A nanobody against a radical SAM C-terminal extension domain protein

The target was a radical SAM C-terminal extension domain-containing protein from Oscillospiraceae.

Target sequence: MGIRVCVHIINGLPGENKDDMLYTVRETAKLRPDGIKIHLLHILRGTAAEDMLREGKIIPLTLDEYVDIVCDQLAILPPDTVIERITGDGKKNDLVAPLWSLKKFVVLNSIDKEMLRRDSFQGIKYYPGE

Starting nanobody, numbered sequentially along its chain: QVQLVETGGGLVQPGGSLRLSCTASGFTFNSSMPTWYRQAPGKQRELVAVILVSLGFTNYTDSVRGRFTISRDNTKNMVYLQMNSLKPEDTAVYYCNVFGSRSWGQGTQVTVSS

A model of the two together, with the target as the first chain:
Amino acid sequence: MGIRVCVHIINGLPGENKDDMLYTVRETAKLRPDGIKIHLLHILRGTAAEDMLREGKIIPLTLDEYVDIVCDQLAILPPDTVIERITGDGKKNDLVAPLWSLKKFVVLNSIDKEMLRRDSFQGIKYYPGE
Amino acid sequence: QVQLVETGGGLVQPGGSLRLSCTASGFTFNSSMPTWYRQAPGKQRELVAVILVSLGFTNYTDSVRGRFTISRDNTKNMVYLQMNSLKPEDTAVYYCNVFGSRSWGQGTQVTVSS
Repeated sequence: MGIRVCVHIINGLPGENKDDMLYTVRETAKLRPDGIKIHLLHILRGTAAEDMLREGKIIPLTLDEYVDIVCDQLAILPPDTVIERITGDGKKNDLVAPLWSLKKFVVLNSIDKEMLRRDSFQGIKYYPGE
Repeated sequence: QVQLVETGGGLVQPGGSLRLSCTASGFTFNSSMPTWYRQAPGKQRELVAVILVSLGFTNYTDSVRGRFTISRDNTKNMVYLQMNSLKPEDTAVYYCNVFGSRSWGQGTQVTVSS
């Protein structure tokens, strides 16, 4: 196998709870990917998602909720999987929600501090062959 | 396994400059999120600078913005932290890493004192 595998996941999809998002990463971890890009659902102006937000059908993650789930996801990912992205990458002008995602360093720092508070690190709960 | 080695620390007067270097074995910085952290005595380790390589983005904690520059050299698998206009509050052990990693080097001591 000479192919490098990078998996993309999106947190905060409509109808998903924390258990759903963790399940996705547990299944991803079984694949032992070389890299992972962890994305956040961004609701953009002029999309169907914006309509769903207005109708109350999507509730965007708060920063605290995102930090909580990402710390759990990091804990179960293989320690060798390269974290290639962990913040949203939406454009400032188009973004309707969540607006806290525009402050990328704040998001990164919040995740780092929470991992430190948990005395956790990537792979602390990774068990090959489970 | 991942191994990280930080070099370039030292004693410097306020207003001085240092350039820290980080080498890694067991992985490459190529697609990762290289980081610098620091830990002052009696304080928790804090994130100082990051490269989001996939986005071409660098960012810094507010207290060092405009004074510190993170960079990388993929041909040598190295990451650097150029520290200018150093202040006594920059005194700390500095560590390089990639975001999320459990592996830590021994760090390099930076002391800014008159």

All structures and binding effects described here were computed, and none was measured.

1. Carrying N59W in CDR2, the nanobody was predicted to be a much weaker binder than the starting design. N59 had rested against F105, on a helix of the target. Tryptophan might seem a natural partner for a phenyl ring, but the mutant could not be placed reliably on the target, which suggested too little room for an indole.

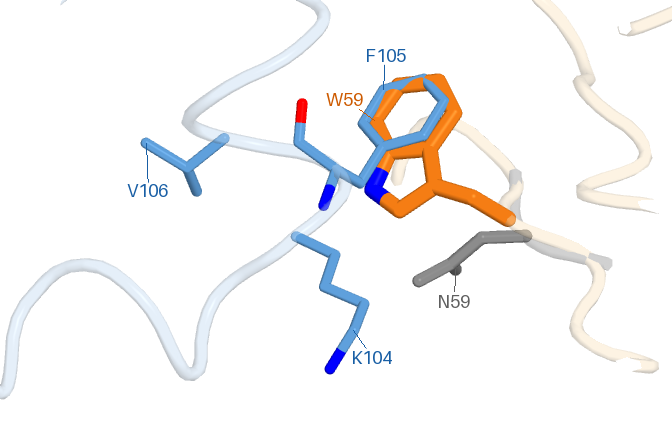
N59W laid onto the earlier pose near target K104, F105 and V106, with the old side chain gray, the new one orange and target residues blue. Each close-up shows one of several predicted models, with close polar atoms joined by dashes; some don't hold up in repeat predictions, and the text doesn't count them.

2. S31F, in CDR1, likely disfavored complex formation. The serine had touched target E84, and the phenylalanine kept that contact while reaching target R4. Elsewhere, however, the binder lost the hydrogen bond from S54 to the target's E84 backbone, the backbone bond between G100 and target Q122, and the contact of F99 with target D112. Those losses probably outweighed the added surface.

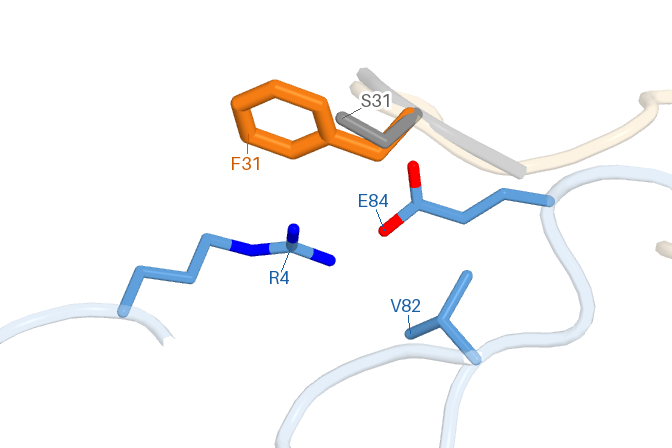
S31F beside target R4, V82 and E84.

3. Scoring of V50L against the target placed this CDR2 mutant far below the best design so far. V50 had sat against the target's hydrophobic F105 and L108. Leucine kept the nonpolar character, yet no dependable complex emerged. I read this as a matter of shape, with the longer side chain fitting poorly where a compact valine had served.

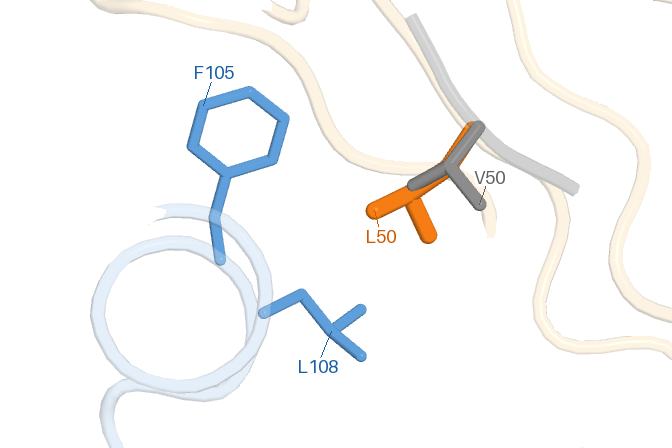
V50L with target F105 and L108.

4. N59Y+S101D appeared highly detrimental to binding in the model. N59 in CDR2 had bordered target F105, whereas S101 in CDR3 had no consistent partner, and the mutant's position on the target was uncertain. A second large aromatic at 59 fitted the idea of crowding, although the new negative charge at 101 could also have been responsible.

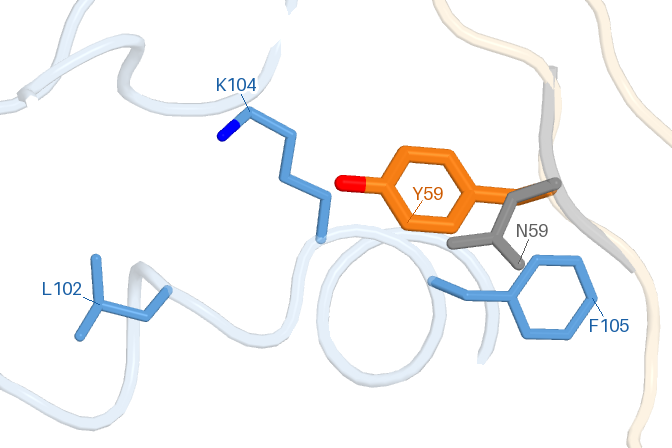
N59Y laid onto the earlier pose near target L102, K104 and F105.

5. Predicted binding after L52R+S54L, both in CDR2, was far worse than that of the best design so far. L52 had only grazed target T87 and L108, while S54 had hydrogen-bonded to the target's E84 backbone. No convincing arrangement was found. Leucine could not replace the serine hydroxyl, and arginine brought a long cation toward a region holding target R85 and K104, so either swap might have done the damage.

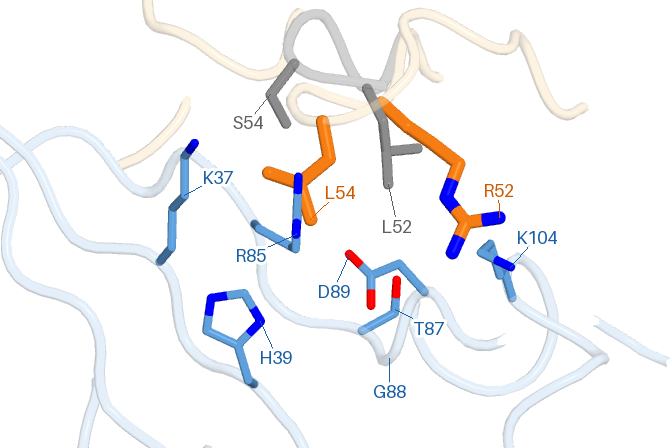
L52R+S54L laid onto the earlier pose near target R85, T87, D89 and K104.

6. For F99L+S101G in CDR3, the computed call was that binding fell sharply. F99 had lain against target I86, L108, I111 and D112, a largely hydrophobic patch, and S101 had made no lasting contact. The mutant did not settle into a trustworthy complex. A leucine may have underfilled the patch, though glycine could also have loosened the loop.

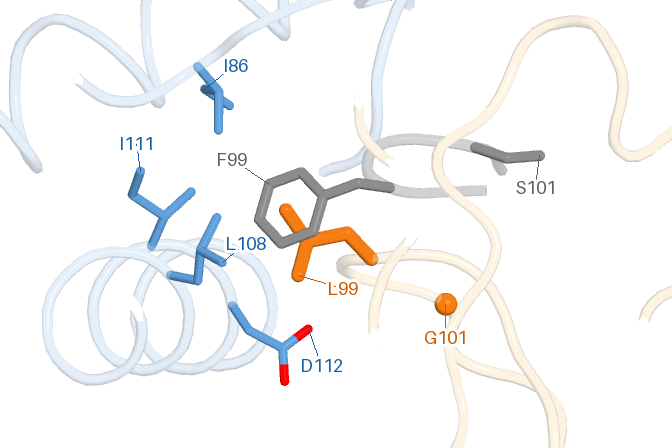
F99L+S101G with target I86, L108, I111 and D112.

7. Carrying L52M in CDR2, the nanobody probably bound no differently from the best design so far. Where leucine had brushed target T87 and L108, the flexible methionine leaned on target K104. Binder L55 also reached K104 and S31 gained a hydrogen bond to target R4, but the backbone bond from G100 to target Q122 disappeared. The exchange seemed even, and the swap was not kept.

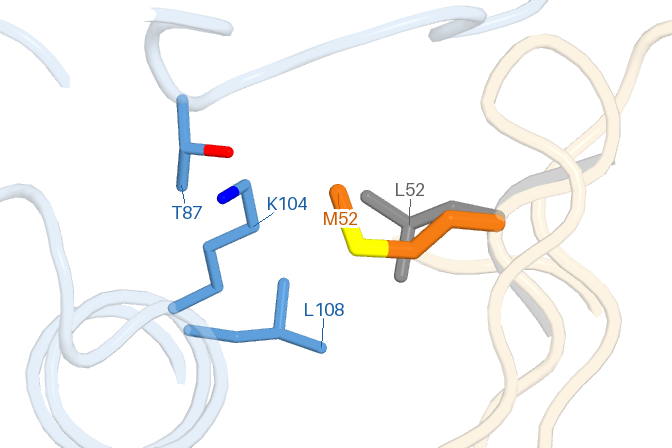
L52M with target T87, K104 and L108.

8. M33N, in CDR1, likely disfavored complex formation by a wide margin. The methionine had stretched along target I83, E84, R85 and I86 and touched L108. In the mutant the nanobody docked differently, with asparagine hydrogen-bonding to target N109 and D112. A short polar amide apparently could not stand in for the long nonpolar side chain that had helped seat the binder.

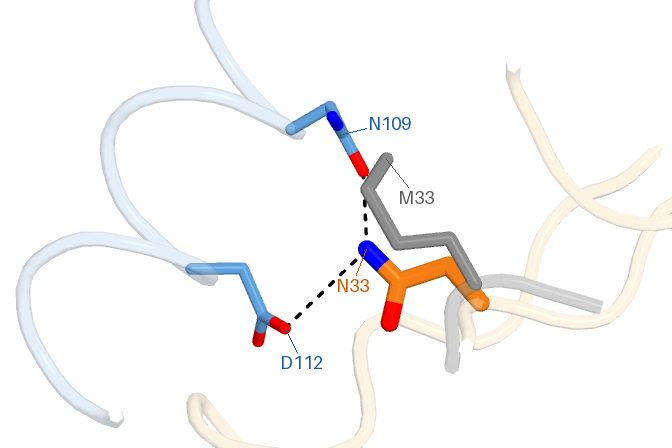
M33N near target N109 and D112, with the old binder laid onto the new pose.

9. Scoring of L52Y+R102F put the mutant far beneath the best design so far in predicted binding. L52 in CDR2 had skimmed target T87 and L108, and R102 in CDR3 had lain against target F121. The resulting complex was too uncertain to interpret. Tyrosine may have been too rigid and bulky where methionine was tolerated, but losing the arginine beside an aromatic ring was also a plausible cause.

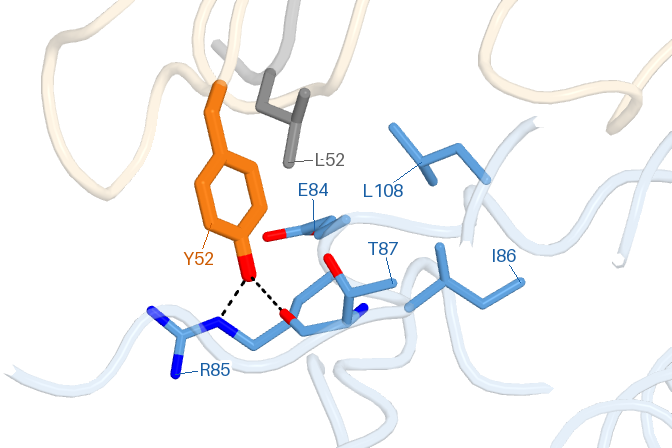
L52Y with target E84, R85, I86, T87 and L108.

10. F57D, in CDR2, appeared strongly beneficial to predicted binding. The phenylalanine had merely leaned on target K104, whereas the aspartate formed a salt bridge with it. Binder S54 also gained a hydrogen bond to target R85, while V50 lost touch with target F105. A carboxylate presumably suited this basic edge of the site better than an exposed ring did. This mutant became the best design so far, and later swaps were made with D57 in place.

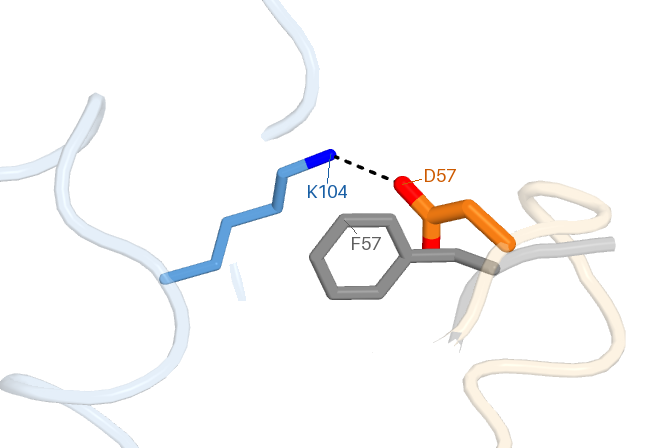
F57D with target K104.

11. Modelled binding after P34L, in CDR1, was on par with that of the best design so far. Neither residue engaged the target consistently. Binder F99 picked up target I83, but the D57 salt bridge, the S54 bond to target R85 and the L55 contact with target D89 were lost. The contacts did not explain why those losses cost so little. Proline was retained.

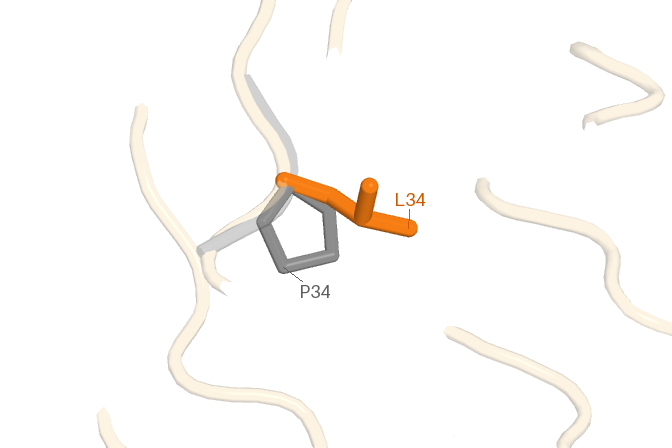
P34L, with no target residue close enough to be drawn.

12. The prediction for V50D, in CDR2, was a steep drop in binding. Valine had still been touching target L108, and with aspartate the nanobody found no well-defined position. This swap would have put a carboxylate against a hydrophobic surface, where nothing obvious could repay the cost of stripping away its water.

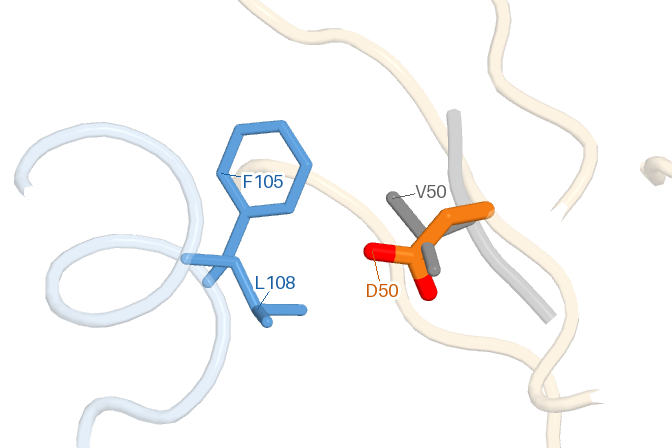
V50D with target F105 and L108.

13. Carrying S32G in CDR1, the nanobody was expected to bind about as well as the best design so far. Serine had made only glancing contact with target V82 and I83, and glycine did the same while also brushing E84. Binder M33, Q44 and F99 drew away from target E84, L116 and D112, respectively. The serine side chain seemed to contribute little, but removing it gained nothing, so it stayed.

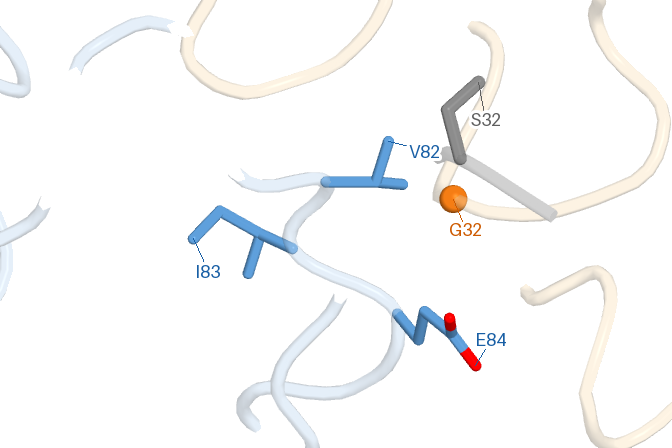
S32G with target V82, I83 and E84.

14. S31I+F99I likely weakened complex formation severely. In the best design so far, S31 in CDR1 had hydrogen-bonded to target E84; isoleucine met target V82 instead, and binder M33 also lost E84. In CDR3, I99 made no sustained contact with the patch around target I86, L108 and I111 that phenylalanine had covered. Together with the F99L mutant, this pointed toward a need for the ring, although neither swap at 99 was tested alone.

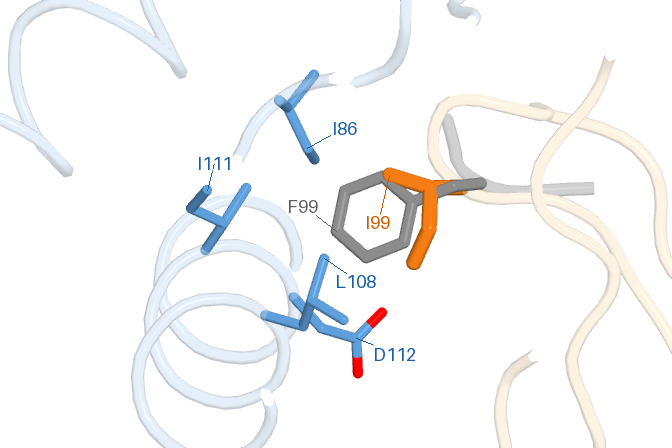
F99I with target I86, L108, I111 and D112.

15. Scoring of L55I+G100Y left predicted binding level with that of the best design so far. In CDR2, L55 had touched target R85, D89 and K104, and isoleucine gave all of that up. In CDR3, Y100 traded glycine's backbone bond with target Q122 for contact with target L74, D112 and M115 and a hydrogen bond to the D112 backbone. Framework residues Y37 and Q44 let go of target D112 and L116. Gains and losses may have cancelled, and neither swap was carried forward.

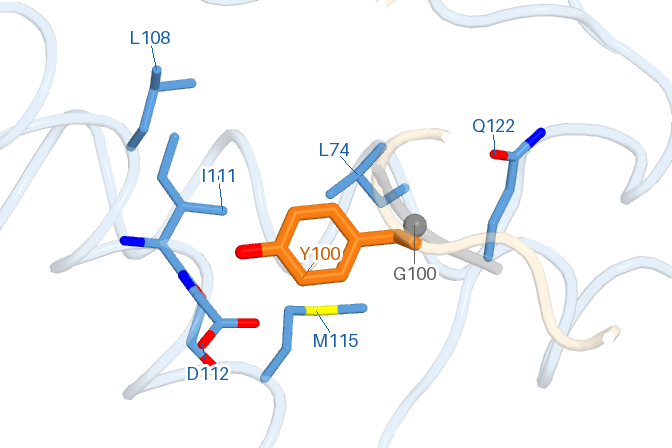
G100Y with target L74, D112, M115 and Q122.

16. S31G+V50I appeared detrimental to binding in the calculation. Glycine in CDR1 lost the serine's hydrogen bond to target E84 and only skirted V82 and E84. In CDR2, I50 met target L108 as valine had, and V53 gained target E84, but S54 lost its bond to target R85 and L55 left target R85 and D89. The extra methyl at 50 may have nudged the loop, though the missing hydroxyl at 31 could equally have mattered.

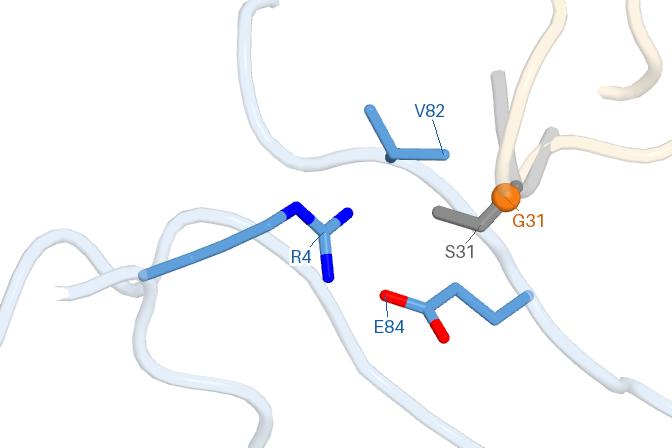
S31G with target R4, V82 and E84.

17. Predicted binding after S31Y+G100Q was better than that of the best design so far. In CDR1, tyrosine replaced the serine's hydrogen bond to target E84 with packing against target R4 and E84. In CDR3, Q100 kept the backbone bond to target Q122, reached target L74 and M115, and hydrogen-bonded to target D112, which framework Y37 no longer touched. Glutamine thus added surface while preserving the backbone pairing that Y100 had lacked. Since S31F had made similar contacts to Y31 and fared worse, the ring alone was an unlikely explanation, but the two swaps were never separated. Both were kept.

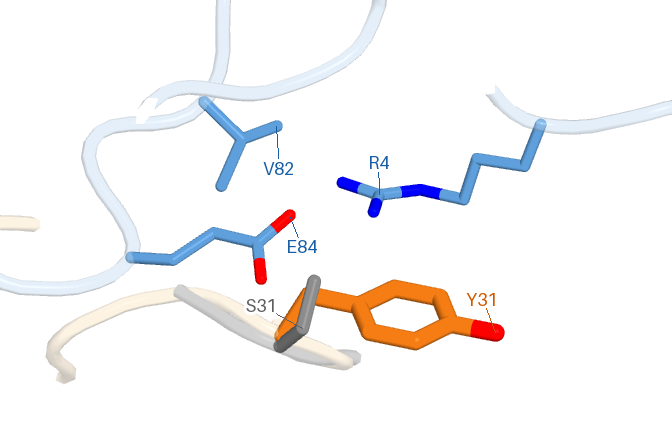
S31Y with target R4, V82 and E84.

The best design overall was S31Y+F57D+G100Q, which had a confidently modelled interface and was predicted to bind far better than the starting nanobody.

Final sequence: QVQLVETGGGLVQPGGSLRLSCTASGFTFNYSMPTWYRQAPGKQRELVAVILVSLGDTNYTDSVRGRFTISRDNTKNMVYLQMNSLKPEDTAVYYCNVFQSRSWGQGTQVTVSS

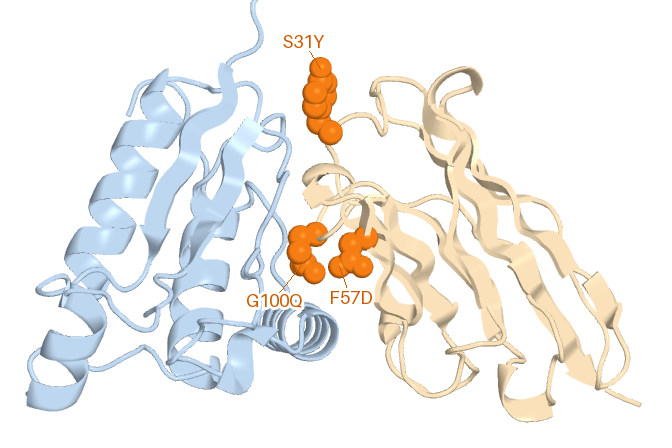
The whole final complex, with the target pale blue, the binder pale orange and the side chains that differ from the start as orange spheres.

For this target, the predictions favored a closely fitted hydrophobic center with polar partners around it. On the binder, that meant a long nonpolar M33 along target I83 to I86, an aromatic F99 over target I86, L108 and I111, and a compact V50 against target L108. Framework L47 and T61 joined N59 around target F105.

At the rim, the clearest single gain came from an acid at binder position 57, facing target K104. The favored design also kept the S54 hydroxyl for the target's E84 backbone, L55 beside target R85 and D89, and R102 against target F121. It paired Y31, lying on target R4 and E84, with Q100, which served both the nonpolar and the polar groups around target L74, D112, M115 and Q122.

The predictions argued against tryptophan at binder position 59, leucine or a negative charge at 50, asparagine at 33 and phenylalanine at 31. Less certainly, because they came in paired swaps, they also disfavored aliphatic replacements for F99, tyrosine at 59, arginine or tyrosine at 52, and loss of the hydroxyl at 54.